# Tuning a minibinder against a peptidoglycan binding-like domain

The starting design is a helical minibinder of 66 residues, set against a peptidoglycan binding-like domain-containing protein from a Verrucomicrobiota bacterium. All structures and binding changes here are computational predictions, not observations.

Target sequence: MDAFHRHRHEWHDRDWWHNHCDTIVFVTTGYYFLDGSYWYPAFGYDPLNSYYDYDGPIYTYGNLLPDEVIANVQVALQNAGYYFGQITGSLSFDTRAALANFQRDYGLEITGAIDEATVGTLGLSQSDSEFQTDSQF

Starting design: SLADYYNMSEEELEEFLEELIEAVKKSSGGKADYEVALAILAGYEDYFEDFEKVLEIFEKVFKKFQ

Predicted structure:
Amino acid sequence: MDAFHRHRHEWHDRDWWHNHCDTIVFVTTGYYFLDGSYWYPAFGYDPLNSYYDYDGPIYTYGNLLPDEVIANVQVALQNAGYYFGQITGSLSFDTRAALANFQRDYGLEITGAIDEATVGTLGLSQSDSEFQTDSQF
Amino acid sequence: SLADYYNMSEEELEEFLEELIEAVKKSSGGKADYEVALAILAGYEDYFEDFEKVLEIFEKVFKKFQ
Repeated sequence: MDAFHRHRHEWHDRDWWHNHCDTIVFVTTGYYFLDGSYWYPAFGYDPLNSYYDYDGPIYTYGNLLPDEVIANVQVALQNAGYYFGQITGSLSFDTRAALANFQRDYGLEITGAIDEATVGTLGLSQSDSEFQTDSQF
Repeated sequence: SLADYYNMSEEELEEFLEELIEAVKKSSGGKADYEVALAILAGYEDYFEDFEKVLEIFEKVFKKFQ
């Protein structure tokens, strides 16, 4: 199922979200729900206290929250020479531009979004078990 | 929010697009790649009532960065 078309602008009141979603988290400035391996804005859950820089899906790995994934992506993009801003955990224009330039250069779909292929190409979704083996000494 | 984008004046829209293109320029060593800027802009399509108009203004604004 195409993550970019799933849950697009899906608005519900708070009771609906409580009755239909097991995982809703508050992250930085807004509430997100988890469906599959993607976080999505929980529009309507608390509209007076929610703000989203980017309202599309955010791929997650290792049970990371939206801001944790974004921060890891920002660090990886910085190390790769694409991102020069602060590590904010937010998908601002600077972060999305770095993503899109990286995606263009690596032959990925140019979306400016955090998807599975991009996270994999950045080396972020790889198992930490390789480091666990080394670190036991 | 969608409401904010629906109420943008043309001048406000030009400023929005300039900020977007500036971000692309900063992340690519001083050159704003058209395909990259367009892909980012496409992610905001649902924020605008008339996205074709937005694209027309984008083309005009982007020429300033060439």

The binder's second and third helices lie against a target helix that includes F93 through R104. From helix 2, binder F16, E19, L20 and A23 gather around target F93, while K26 and S27 make polar contacts farther along. Helix 3 runs from target I110, past R96, to the loop residues R8, H9 and D55.

Each step mutates the binder and compares the result with the parent sequence, the best design so far.

## 1. S27->N/V36->Y

Binder S27, in helix 2, packs against target A97 and A98 and hydrogen-bonds to N101. Binder V36, in helix 3, rests on target A100, N101 and R104. The predicted binding outlook for S27->N/V36->Y is strongly negative.

The variant has no reliable pose, so its contacts cannot be read. Both replacements are larger and may crowd the target helix, but neither can be blamed individually. The parent stays.

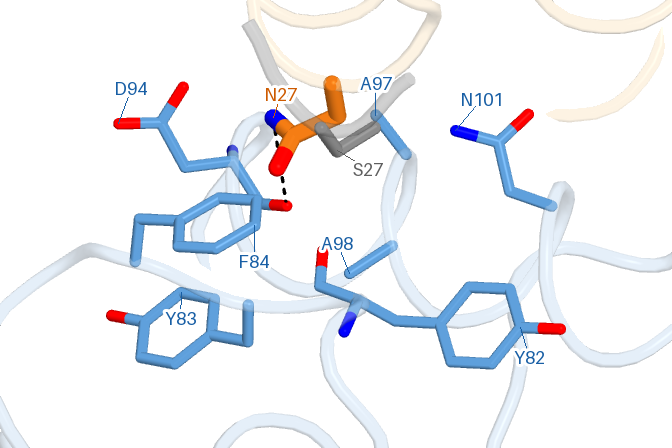
S27->N near target A97, A98 and N101, with the old side chain gray, the new one orange and target residues blue. Dashes in these pictures mark polar contacts in a single prediction; the text follows the consensus of the predictions, so the two can differ.

## 2. S9->N

Binder S9 sits in a loop and has no consistent contact with the target. Predicted affinity following S9->N turns out essentially unchanged.

Asparagine makes no lasting contact either, as might be expected of a polar swap away from the interface. Serine is kept.

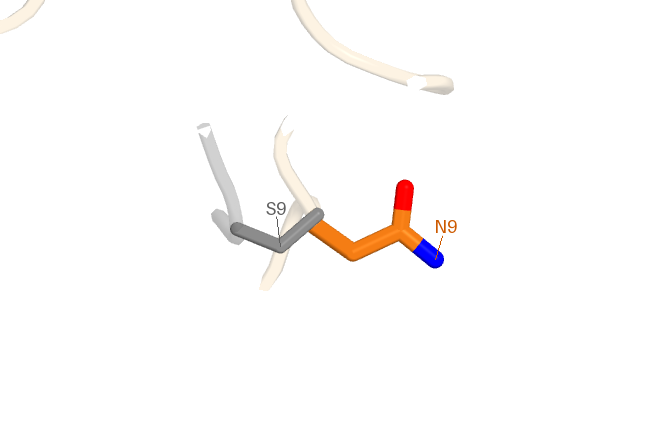
S9->N, with no target residue near enough to draw.

## 3. Y47->P

Binder Y47, in helix 3, lies against target H9 and D55. When binding is modelled for Y47->P, the result is a loss relative to the parent.

Proline still meets H9 but no longer reaches D55. Losing the broad aromatic ring probably matters, and proline, which lacks a backbone NH, may also disturb the helix. Tyrosine stays.

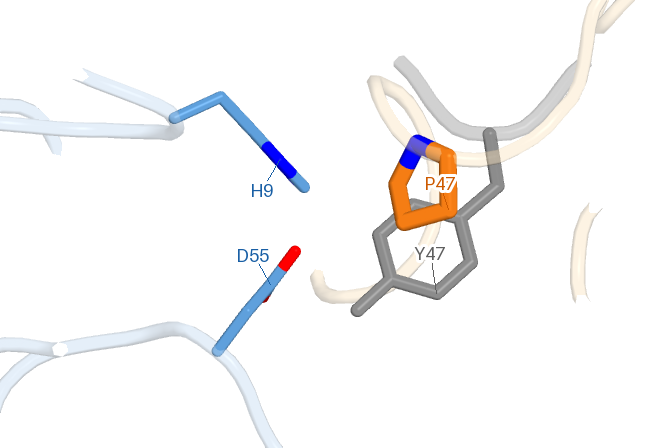
Y47->P beside target H9 and D55.

## 4. A42->G

Binder A42, also in helix 3, makes no persistent target contact. For the binder carrying A42->G, the computed association is about on par with the parent.

Glycine only grazes target R8. The missing methyl group apparently contributes little to the interface, and the mutation is not carried forward.

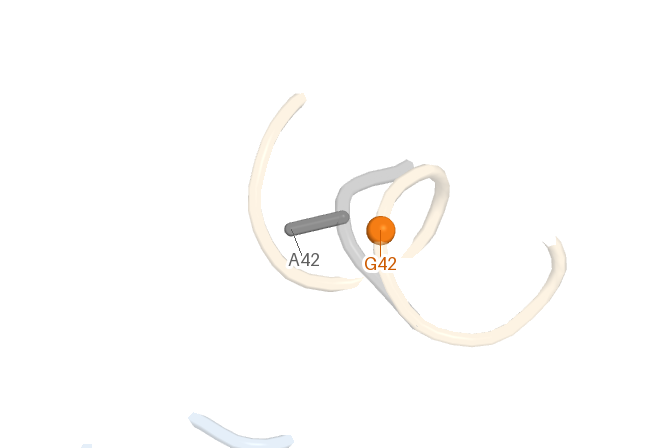
A42->G, with no target residue in drawing range.

## 5. A23->G/E35->K

Binder A23, in helix 2, packs against target F93, and binder E35, in helix 3, leans on target I110. The interaction made by A23->G/E35->K is predicted to lose strength against the parent.

G23 leaves F93 and merely brushes target D94 and A97, while K35 finds no regular partner. Either lost contact could account for the decline, as could glycine's weak preference for helices. Both mutations are dropped.

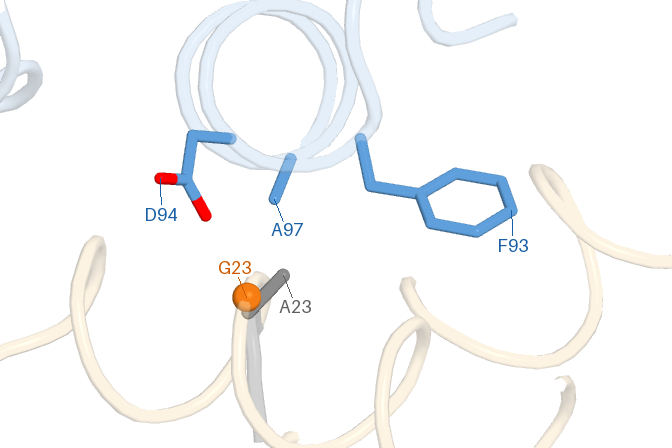
A23->G near target F93, D94 and A97.

## 6. A23->L

This step replaces the same alanine beside target F93 with a larger hydrophobic residue. The computed binding outlook for A23->L is negative.

Leucine touches target F93 and D94, but binder E19 and L20 lose their hold on F93. The extra bulk seems to displace its neighbours, a reminder to look beyond the mutated residue's own contacts. Alanine remains.

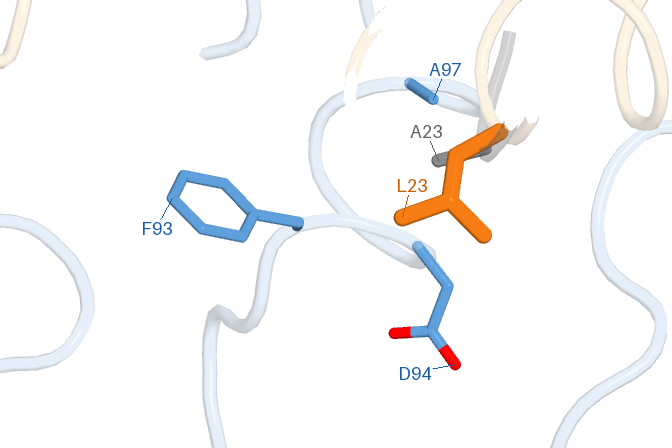
A23->L with target F93, D94 and A97.

## 7. D33->F

Binder D33, in the loop before helix 3, packs against target R104 and forms a salt bridge with it. Predicted affinity following D33->F turns out much lower.

No dependable pose emerges. Phenylalanine cannot supply the negative charge that pairs with arginine, which is a plausible cause, though its bulk could also upset the loop. Aspartate is retained.

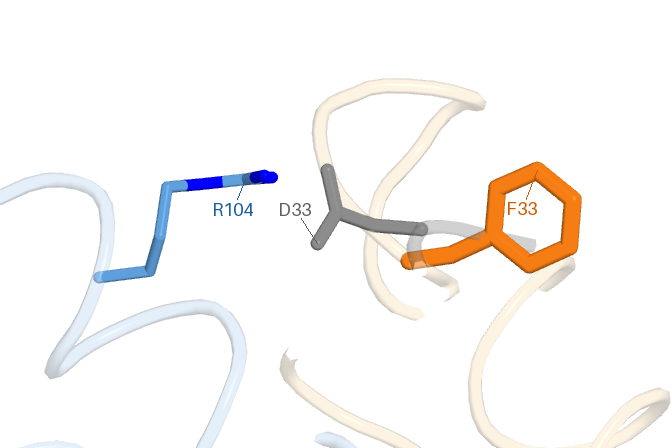
D33->F near target R104, with the variant laid onto the earlier design's pose.

## 8. V24->N

Binder V24, in helix 2, only lightly touches target A97 and N101. Modelling the binding of V24->N gives a loss relative to the parent.

Asparagine makes the same glancing contacts. Elsewhere, binder S28 gains a hydrogen bond to target N101, and binder Y44 gains packing against target Y54 and R96, so the contacts do not explain the decline. A polar amide may simply be costly in a partly buried spot. Valine stays.

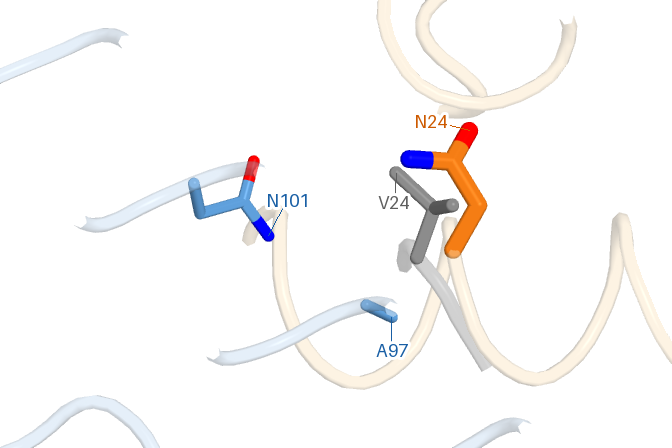
V24->N beside target A97 and N101.

## 9. L2->M

Binder L2, in helix 1, just reaches target H9. With L2->M, the predicted association is roughly on par with the parent.

Methionine settles more fully against H9, but this peripheral contact appears to add little. The parent is unchanged.

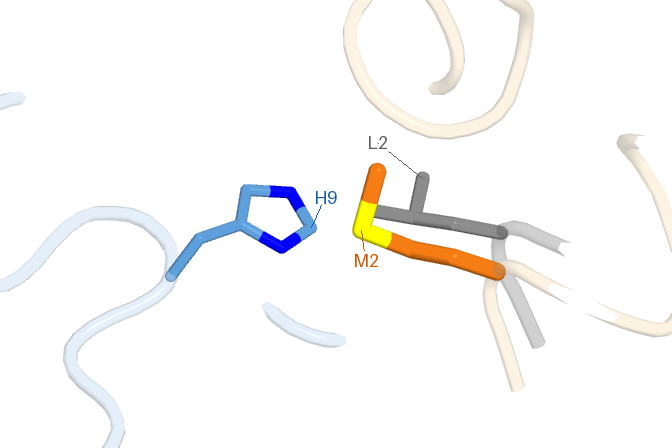
L2->M next to target H9.

## 10. S27->G

This step returns to binder S27, which packs against target A97 and A98 and hydrogen-bonds to N101. The modelled interaction of S27->G loses strength against the parent.

Glycine barely meets target Y82, F84 and N101, and binder I40 loses its backbone hydrogen bond with target R96. Removing the serine side chain probably costs both a polar anchor and a snug fit. Serine is kept.

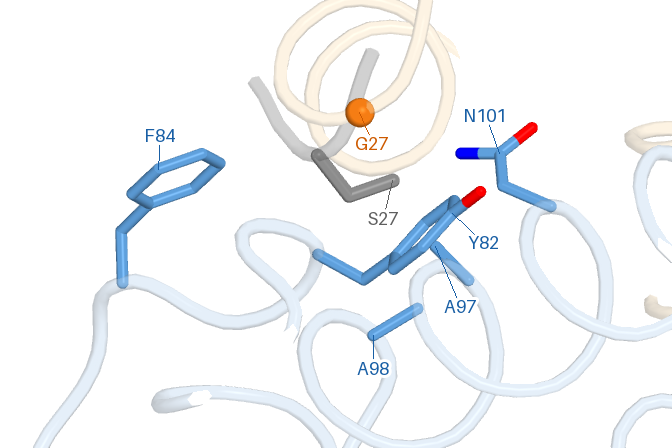
S27->G among target Y82, F84, A97, A98 and N101.

## 11. I40->M

Binder I40, in helix 3, packs against target R96, A97 and A100 and makes a backbone hydrogen bond with R96. The predicted binding outlook for I40->M is positive.

Methionine keeps the hydrogen bond and the packing against R96 and A97, while trading A100 for F93. Binder Y44 also comes to rest on R96. A different side-chain shape may let helix 3 seat better. This variant becomes the parent sequence.

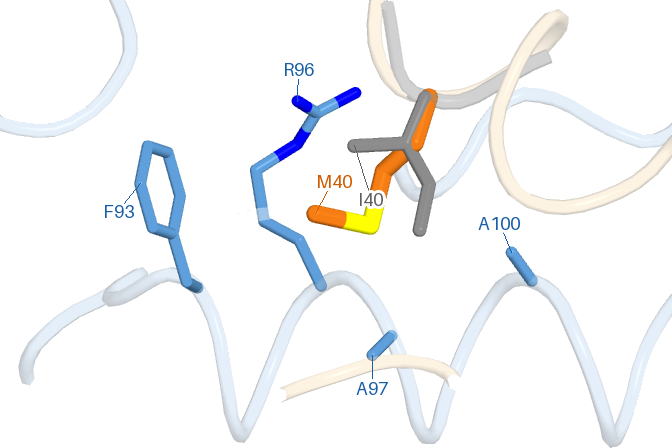
I40->M facing target F93, R96, A97 and A100.

## 12. M40->V

The new binder M40 touches target F93, R96 and A97, with a backbone hydrogen bond to R96. Computed affinity following M40->V turns out higher.

Valine retains only the R96 contacts. Meanwhile, binder S27 gains packing against target A98 and shifts a hydrogen bond from the backbone of target Y82 to that of A97. Since both the longer methionine and the smaller valine improve on isoleucine, size alone is no explanation; the position may instead tune how its neighbours fit. V40 is carried forward.

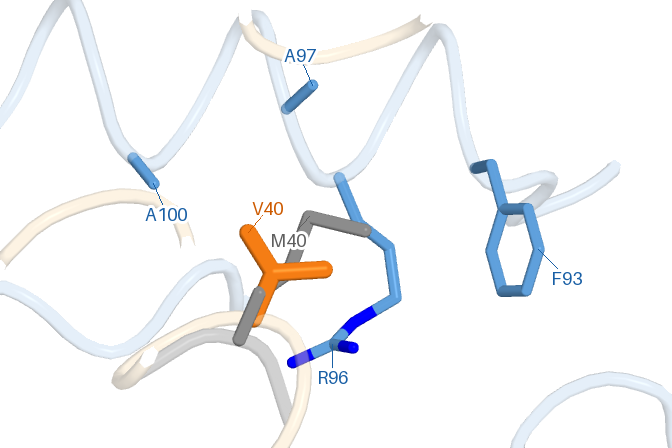
M40->V facing target F93, R96, A97 and A100.

## 13. G43->D

Binder G43, in helix 3, skims target Y54, D55 and R96. When binding is computed for G43->D, the result is a large loss relative to the parent.

Aspartate packs against Y54 and R96, forms a salt bridge with R96 and makes a backbone hydrogen bond with target R8. Binder Y47 exchanges its hydrogen bond to the D55 backbone for another with that residue. These attractive-looking contacts do not explain the loss. Burying a charge in a tight space near the acidic D55 may cost more than they repay. Glycine stays.

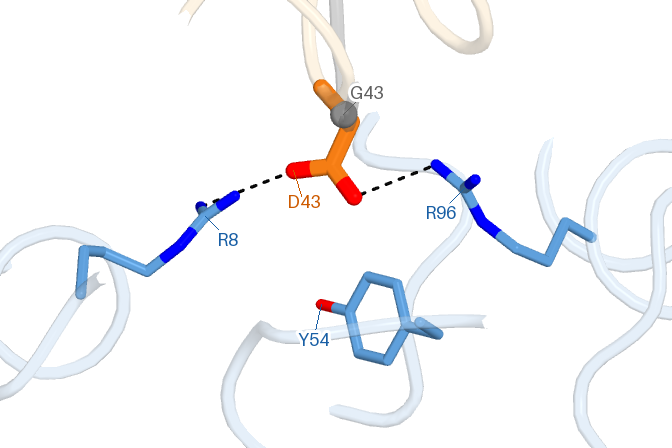
G43->D with target R8, Y54 and R96.

## 14. L20->I/K26->R

In helix 2, binder L20 packs against target F93, and binder K26 forms a salt bridge with target D94. For the binder carrying L20->I/K26->R, association is predicted to be favored over the parent.

Both replacements keep the same partners, and binder S27 loses its hydrogen bond to the backbone of target A97. Isoleucine might fit the ring better, or arginine's broad charged group might hold the aspartate better, but the contacts do not settle it. The pair enters the parent sequence together.

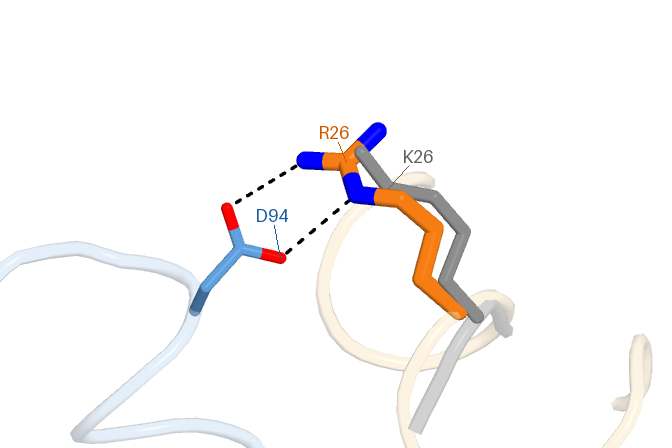
K26->R opposite target D94.

## 15. I20->V

Binder I20 now lies against the ring of target F93. The interaction made by I20->V is expected to lose strength against the parent.

Valine still touches F93, but with one carbon fewer it probably covers the ring less well. Isoleucine is retained.

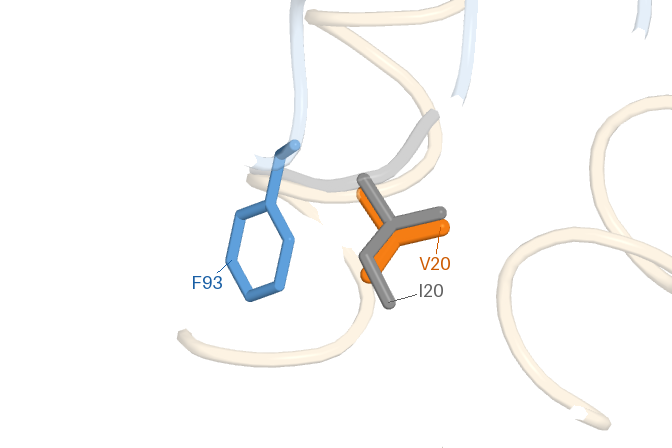
I20->V against target F93.

## 16. S27->A

In the current parent, binder S27 packs against target A97 and A98 and hydrogen-bonds to both N101 and the backbone of Y82. The modelled binding outlook for S27->A is strongly negative.

Alanine keeps the A97 packing and makes a backbone hydrogen bond with N101, but the A98 and Y82 contacts disappear. Together with the glycine result, this suggests that serine's hydroxyl matters and smallness alone is insufficient. Serine stays.

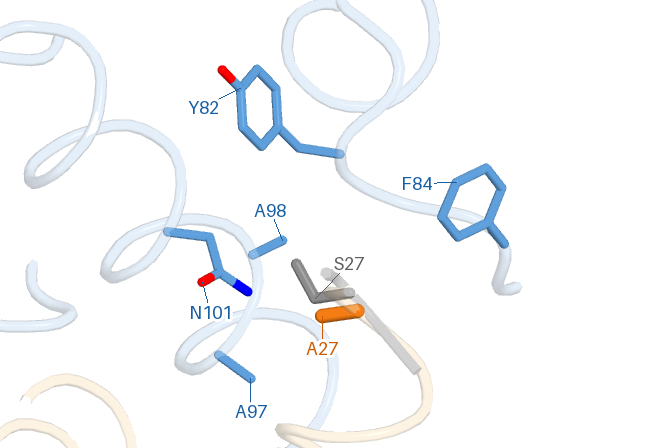
S27->A among target Y82, F84, A97, A98 and N101.

## The resulting design

The best design is the one from step 14, which differs from the start by L20->I/K26->R/I40->V. It is predicted to bind far better than the starting design, with a confidently modelled interface.

Final design: SLADYYNMSEEELEEFLEEIIEAVKRSSGGKADYEVALAVLAGYEDYFEDFEKVLEIFEKVFKKFQ

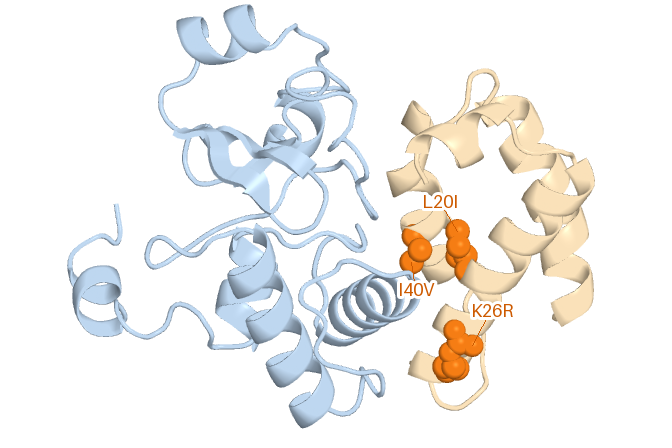
The whole final complex, with the target pale blue, the binder pale orange and the side chains that differ from the start as orange spheres.

## What this target wants from a binder

The predictions favor a close fit along the target helix from F93 to R104. Target F93 is surrounded by binder F16, E19, I20, A23 and Y44, with isoleucine preferred to valine at 20 and alanine to leucine at 23. Along the adjoining stretch, the favored design has valines at binder positions 24, 36 and 40. Valine is the best residue tried at 40, while 36 is never tested alone.

Polar partners complete the fit. The models favor serine at binder 27 for target N101 and the Y82 backbone, and aspartate at binder 33 for target R104. They retain a positive charge at binder 26 for target D94, and prefer tyrosine to proline at binder 47, beside target D55.

The changes to avoid, on these predictions, are removing the hydroxyl at binder 27, replacing the charge at 33 with an aromatic ring, crowding 23, and putting asparagine at 24 or aspartate at 43. The substitutions tried at binder positions 2, 9 and 42 make little predicted difference.